# Tuning a nanobody against the N-terminal domain of a tRNA methylthiotransferase

The target was the N-terminal MTTase domain of tRNA-2-methylthio-N(6)-dimethylallyladenosine synthase, a tRNA-modifying enzyme, from Rhodopseudomonas palustris. The site combined a strand with the helices and loops around it.

Target sequence: RKLHIKSFGCQMNVYDAQRMVDALAPEGFVETANADEADLVILNTCHIREKASEKVYSELGRLRVAKDEAALQGRRMNIAVAGCVAQAEGAEIIRRQPAVDVVVGPQSYHHLPQLLAEAAR

Starting nanobody (VHH) sequence: EVQLVESGGGLVQPGGSLTLSCAASGFSIKGLTLAWYRQAPGKKRELVAGIDDGRITEYMDSVKGRFTISRDNAKNSVYLQMNSLRAEDTAVYYCAAIEERDGVVLPYWGQGTLVTVSS

Here is the predicted structure of the unmutated complex.
């Protein structure tokens, strides 16, 4: 299975991205640079100002289209939102973009394999 | 097993009314945000109405005054009363429960119920 992590902004997100890669590696996820071929795309967000949340929602719109296109080809693509915007916005992310399968804050990255299994139901 | 099951969809004439029901099993809706979404063919899924645990409601502009969301925690159910239906309301309607705890947000979705508004 292929994983793409898109990180917004600051260098601190690099450490969180690696934690998520490490948490998912036992589940058979391998990183890809190409979101279009990914079975899971994680939008890794930085702790930033309110304008950054609109950039997150703009990118989620693009990911929804990619998820719909994958579905037309019989492939399921999951979308997760992680990081500080995930923590700050919470349920609002799914309310505004129902294509998102899971939102996970920085303290819960070790739960990612379980959360993705629950979302896949 | 966690499930949401919608019912009450069907064919109705313009100006008519329907009540959609959504029964949750395997979890309690108490404390959760509940919502109805709809998806017409070729369109993205959109929020129709939401209700939080304090019973604060919100509605998309085109349904305000016509649709009413409600919840009954004792029956573990959420409802959508749809009045003055229009052809544009034709869609598959989905019930959603949004669980938020410990820095995690996880949606639960029903399978959908079809509402057709047609002469």
């Amino acid at each position: 299975r292929k994983l793409h992590i898109k990180s917004f902004g600051c260098q601190m997100n690099v450490y969180d991205a690696q934690r998520m890669v490490d948490a998912l590696a036992p589940e058979g996820f391998v990183e890809t640079a190409n979101a279009d071929e990914a079975d899971l795309v994680i939008l890794n967000t930085c702790h930033i100002r309110e304008k950054a949340s609109e950039k997150v929602y703009s990118e989620l719109g693009r990911l929804r289209v990619a998820k719909d296109e994958a579905a037309l080809q019989g492939r399921r693509m999951n979308i997760a939102v992680a990081g500080c915007v995930a923590q700050a916005e919470g349920a609002e992310i799914i309310r505004r973009q129902p294509a998102v399968d899971v939102v996970v804050g920085p303290q819960s990255y070790h739960h990612l394999p379980q959360l993705l299994a629950e979302a896949a139901r | 097993e966690v499930q949401l099951v919608e019912s009450g969809g069907g064919l109705v004439q313009p100006g008519g009314s329907l009540t959609l029901s959504c029964a949750a099993s395997g979890f309690s809706i108490k404390g959760l945000t509940l919502a109805w979404y709809r998806q017409a063919p070729g369109k993205k899924r959109e929020l129709v109405a939401g209700i939080d645990d304090g019973r604060i409601t919100e509605y998309m502009d085109s349904v305000k005054g016509r649709f009413t969301i409600s919840r009954d925690n004792a029956k573990n159910s959420v409802y959508l009363q749809m009045n003055s239906l229009r052809a544009e309301d034709t869609a598959v309607y989905y019930c959603a429960a949004i669980e938020e705890r410990d820095g995690v947000v996880l949606p639960y979705w029903g399978q959908g119920t079809l509402v057709t508004v047609s002469s």

Residues are numbered sequentially along each chain, not by an antibody scheme. The starting binder laid its CDR3 loop along target residues Val102 to Gly105, while its framework and CDR2 reached target Arg95. All structures and mutation effects came from computation, not measurement. Each trial was built on the running best, initially the starting design, and compared with it.

## Trial 1: Ile98Trp/Pro107Arg

In CDR3, Ile98 had rested on target Ala91, and Pro107 on target Ile94 and Asp101. Ile98Trp/Pro107Arg was predicted to be severely damaging and was dropped. No reliable binding mode emerged. The bulky indole may not have fitted, or the loop may have needed proline's rigidity, but the pair did not separate these explanations.

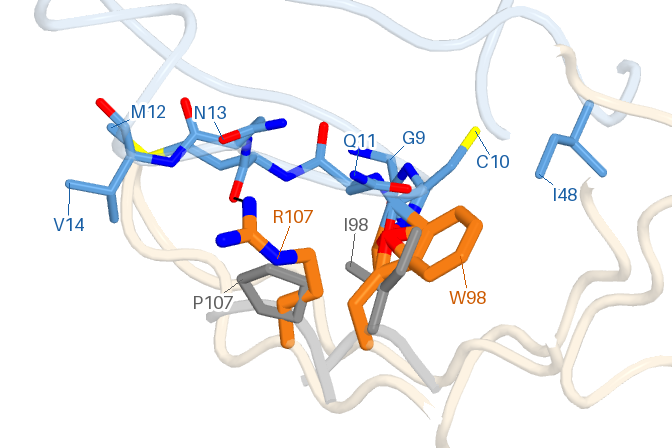
Ile98Trp/Pro107Arg near target Cys10, Gln11 and Met12, with the old binder superimposed on the new model, old side chains gray, new ones orange and target residues blue. The close-ups each come from a single predicted structure, whose polar contacts are dashed; the text goes by what most predictions agree on, which may be fewer bonds.

## Trial 2: Leu34Met/Asp102Gly

Leu34Met/Asp102Gly changed a CDR1 leucine with no stable target contact and a CDR3 aspartate whose backbone hydrogen-bonded to target Ser108. Predicted binding was essentially unchanged, and neither mutation was kept. Met34 stayed off the interface, and Gly102 preserved the bond, which needs no side chain. Binder Glu99 came near the like-charged target Glu118.

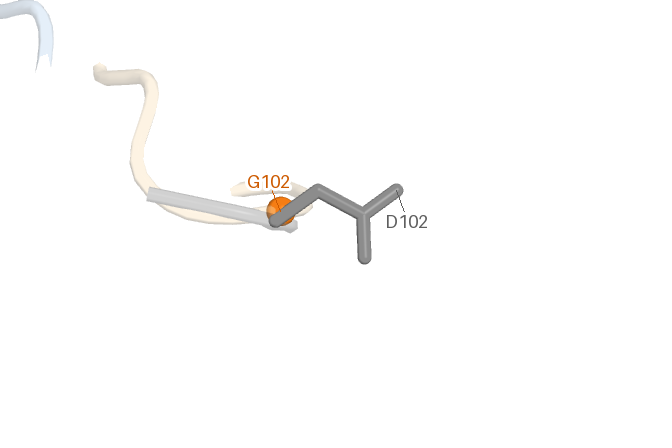
Asp102Gly, with no target residue close enough to draw.

## Trial 3: Gly103Asn/Pro107Trp

Binder Gly103 had shared a backbone hydrogen bond with target Gly105, while Pro107 lay against target Ile94 and Asp101. Gly103Asn/Pro107Trp was computed to be highly unfavorable and was discarded. The binder could not be placed with confidence. As in trial 1, Pro107 had given way to a large residue, which cast suspicion on that change without isolating it.

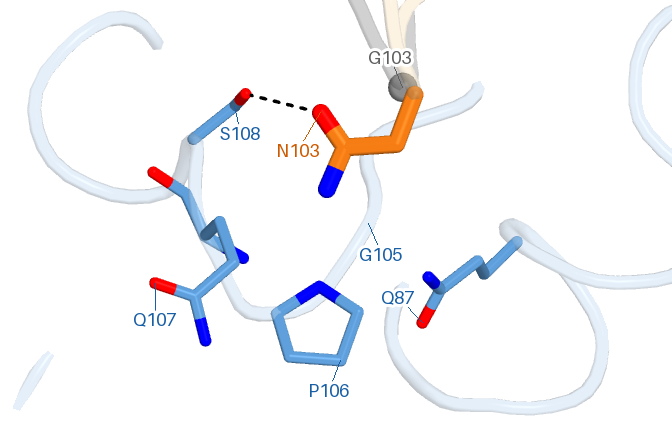
Gly103Asn with target Gln87, Gly105, Gln107 and Ser108.

## Trial 4: Glu99Asp/Leu106Ile

Within CDR3, Glu99 had no persistent partner, and Leu106 touched target Val102 and Glu118. Glu99Asp/Leu106Ile was predicted to be tolerated, leaving the running best in place. Asp99 remained free, and Ile106 met target Leu115 and Glu118. Binder Glu1 gained a salt bridge to target Arg121, while binder Arg45 and Ile98 lost touch with target Pro98 and Ala91, respectively. The gains and losses may have cancelled.

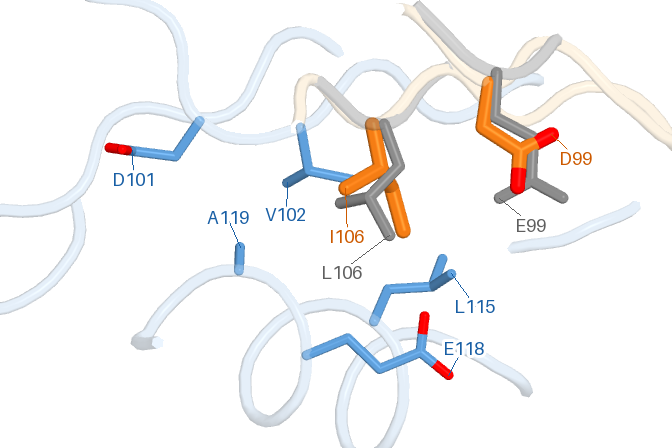
Glu99Asp/Leu106Ile with target Val102, Leu115 and Glu118.

## Trial 5: Leu106Asn

Leu106Asn put a polar amide in place of the leucine lying on target Val102 and Glu118. Predicted binding was sharply reduced, so leucine stayed. The model gave no trustworthy complex. Because the two residues are similar in shape, the likely cause was the loss of a hydrophobic surface.

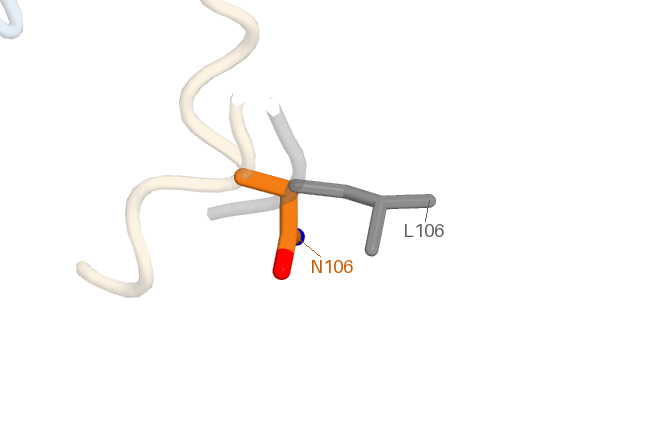
Leu106Asn, with the old binder superimposed on the new model and no target residue close enough to draw.

## Trial 6: Ile98Met/Gly103His

Ile98Met/Gly103His altered the residues that contacted target Ala91 and Gly105. The pair was computed to be neutral and was not retained. Met98 leaned on target Ile94, and His103 kept the backbone bond while reaching target Gln87 and Gln107. These additions were perhaps offset elsewhere: binder Tyr37 lost its hydrogen bond to the backbone of target Arg95, and binder Glu99 approached target Glu118. Glycine was apparently not essential at position 103.

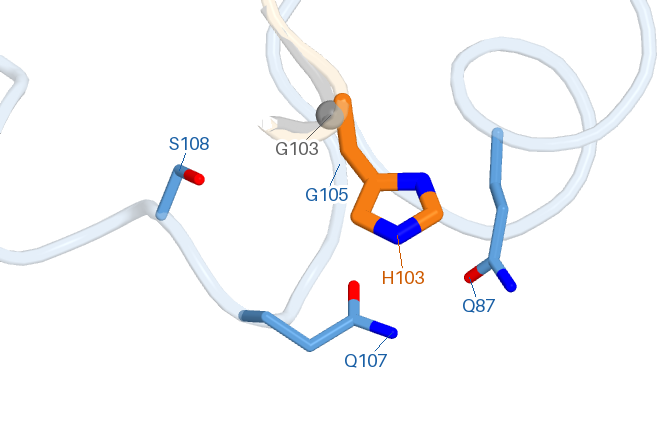
Gly103His with target Gln87, Gly105 and Gln107.

## Trial 7: Val104Leu

Val104Leu lengthened the CDR3 side chain that sat against Leu115 in a target helix. This conservative mutation was predicted to be very damaging and was rejected. No dependable arrangement of the two proteins remained. Leucine may have been too long, or it may have lacked the beta-branching that helps valine favor an extended backbone.

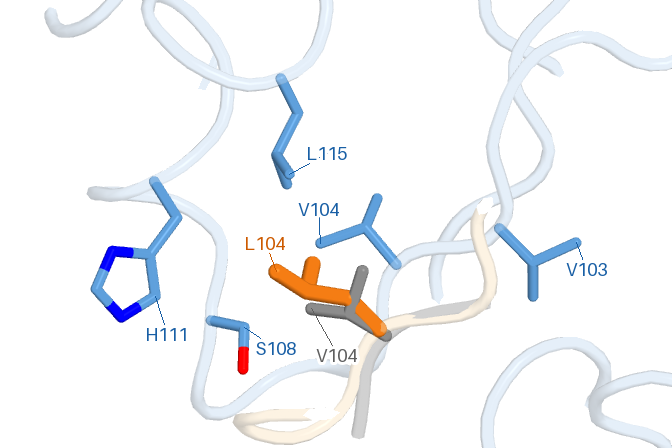
Binder Val104Leu with target Val104, His111 and Leu115.

## Trial 8: Glu58Asp/Val105Ile

Glu58 in CDR2 had formed a salt bridge with target Arg95. Val105 in CDR3 nestled among target Gly90, Ala91, Ile94 and Val103, sharing a backbone hydrogen bond with the last. Glu58Asp/Val105Ile was computed to be unfavorable and was set aside. The salt bridge and hydrogen bond survived, but Ile105 lost target Ala91, which binder Thr33 now touched, and binder Arg45 left target Pro98. Either the shorter acid or the larger hydrophobe could have shifted the binder.

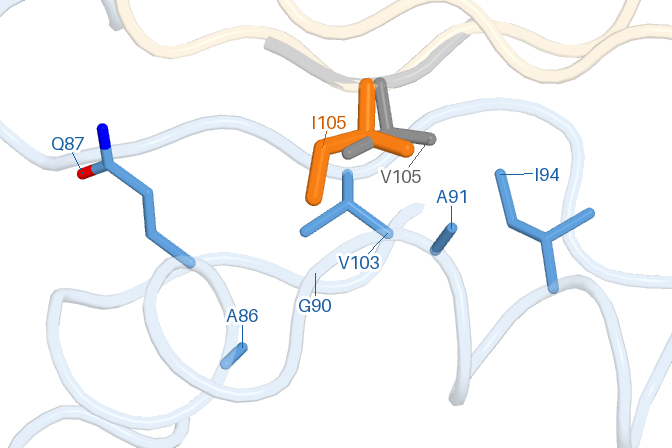
Val105Ile with target Gly90, Ala91, Ile94 and Val103.

## Trial 9: Leu106Ile

Leu106Ile, this time alone, replaced the leucine contacting target Val102 and Glu118. Predicted binding was reduced, and the running best stood. Ile106 only grazed target Ile94, Val102, Leu115 and Glu118, and binder Arg45 lost target Pro98. In this background, branching nearer the backbone seemed to loosen the fit, a cost that Glu99Asp may have masked in trial 4.

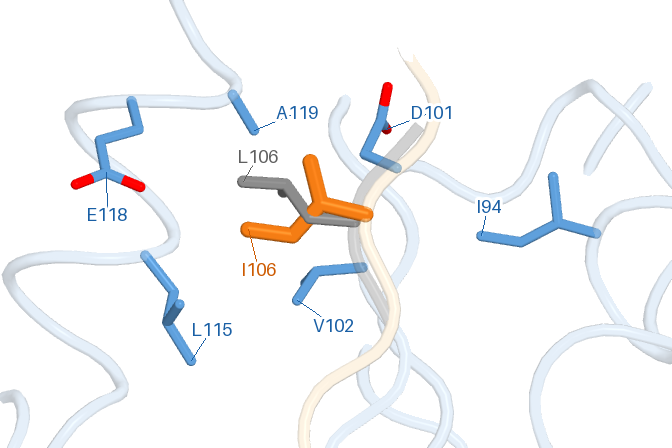
Leu106Ile with target Ile94, Val102, Leu115 and Glu118.

## Trial 10: Val104Thr

Val104Thr exchanged a methyl for a hydroxyl on the residue facing target Leu115. It was predicted to be tolerated but was not adopted. Thr104 touched target Val104 as well as Leu115, while binder Leu106 lost target Val102. Set beside trial 7, this suggested that a compact, beta-branched shape mattered more here than strict hydrophobicity.

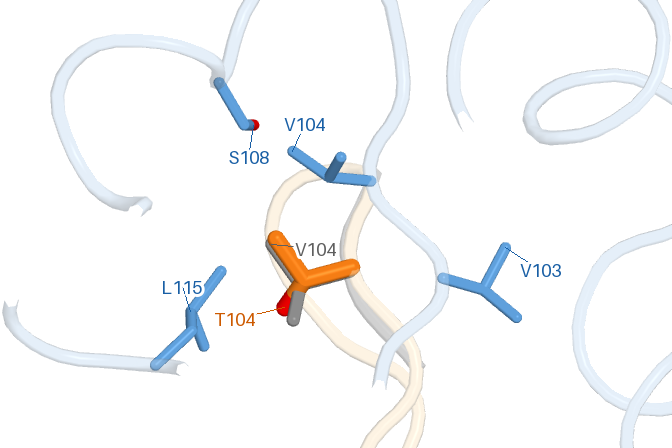
Binder Val104Thr with target Val104, Ser108 and Leu115.

## Trial 11: Asp102Leu/Val105Ile

Asp102Leu/Val105Ile changed the backbone partner of target Ser108 and the valine seated between the target's Ala91 helix and Val103 strand. Predicted binding was about the same, so neither mutation went forward. Both residues kept their backbone bonds. Leu102 reached target His111, and binder Arg101 and Val104 gained target Leu115 and Val104, respectively. However, Ile105 lost target Ile94, and binder Ile98, Gly103 and Leu106 lost target Ala91, Gly105 and Glu118, respectively. The loop appeared to trade one set of contacts for another.

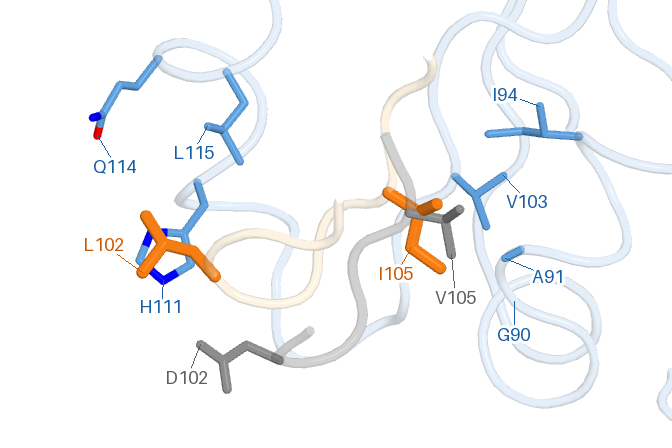
Asp102Leu/Val105Ile with target Ala91, Val103, His111 and Leu115.

## Trial 12: Val105Ala

Val105Ala trimmed the side chain touching target Gly90, Ala91, Ile94 and Val103. The mutation was computed to be favorable, and this design became the running best. Ala105 gave up target Ile94 but held the other contacts, including the backbone bond. No new contact explained the gain, though a smaller side chain may have let the paired backbones settle with less strain.

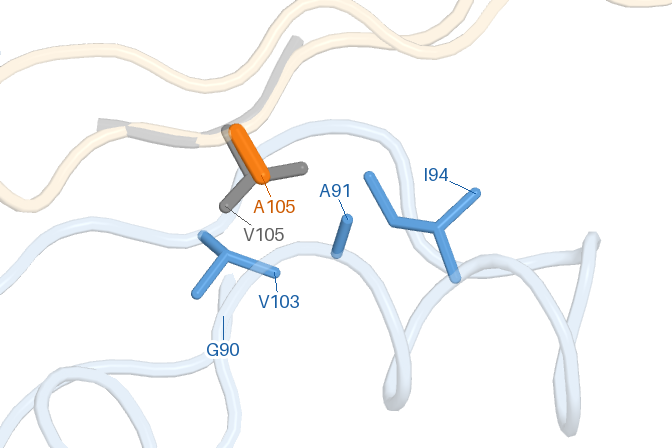
Val105Ala with target Gly90, Ala91, Ile94 and Val103.

## Trial 13: Leu32Asp/Leu106Ile

In the Ala105 design, Leu32 of CDR1 had no lasting target contact, and Leu106 still met target Val102 and Glu118. Leu32Asp/Leu106Ile was predicted to be advantageous, and both mutations were carried forward. Asp32 did not engage the target, while Ile106 switched to target Leu115. Since Leu106Ile alone had been unfavorable in trial 9, either the neighboring Ala105 changed its fit or Asp32 may have helped indirectly.

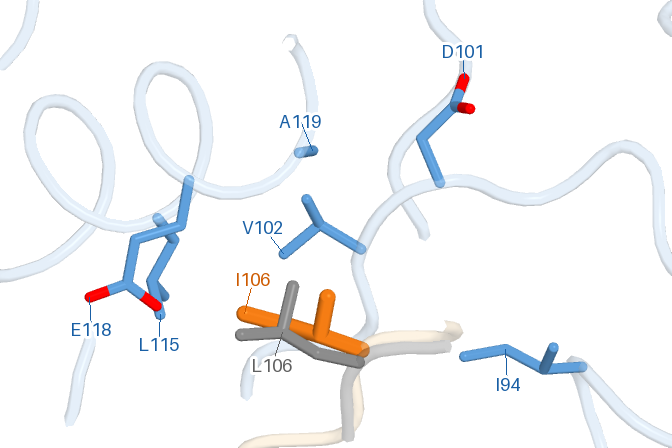
Leu106Ile with target Val102, Leu115 and Glu118.

## Trial 14: Gly54Arg/Glu99Ser

Gly54Arg/Glu99Ser changed a CDR2 and a CDR3 residue, neither in steady contact with the target. Predicted binding was slightly improved, and the pair was kept. The new residues made no stable contacts that could account for this. Removing an acid that had sometimes approached target Glu118 might have eased repulsion, but neither mutation was tested alone.

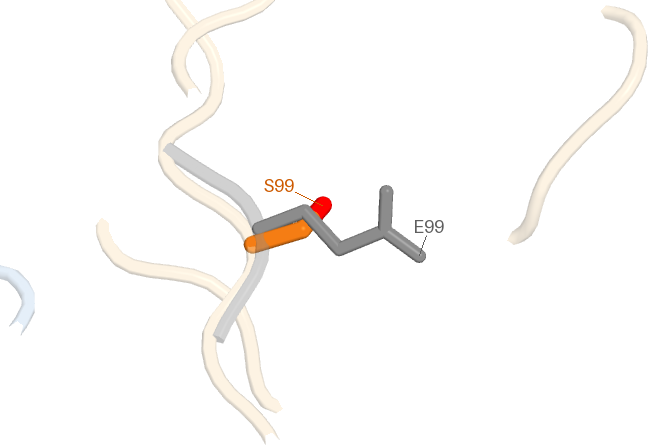
Glu99Ser, with no target residue close enough to draw.

## The final design and what the target favors

The best design overall carried Leu32Asp/Gly54Arg/Glu99Ser/Val105Ala/Leu106Ile. Its predicted binding was greatly improved over the start, and its interface was modelled with confidence.

Final sequence: EVQLVESGGGLVQPGGSLTLSCAASGFSIKGDTLAWYRQAPGKKRELVAGIDDRRITEYMDSVKGRFTISRDNAKNSVYLQMNSLRAEDTAVYYCAAISERDGVAIPYWGQGTLVTVSS

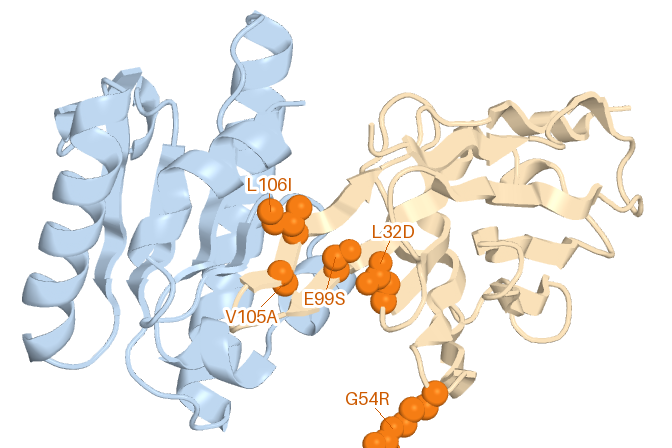
The whole final complex, with the target pale blue, the binder pale orange and side chains that differ from the start as orange spheres.

The predictions favored a CDR3 whose backbone at positions 102, 103 and 105 hydrogen-bonded to target Ser108, Gly105 and Val103, respectively. Around this core, binder Ile98 and Glu100 covered target Ala91, binder Tyr37 and Trp109 met target Pro98, and binder Glu58 paired with target Arg95.

The preferred binder side chains were small at 105, compact and beta-branched at 104, and hydrophobic at 106, where isoleucine's value depended on the accompanying mutations. Positions 102 and 103 were more permissive. The predictions argued against leucine at 104, asparagine at 106 and, on the evidence of paired mutations only, tryptophan at 98 or a large residue in place of Pro107.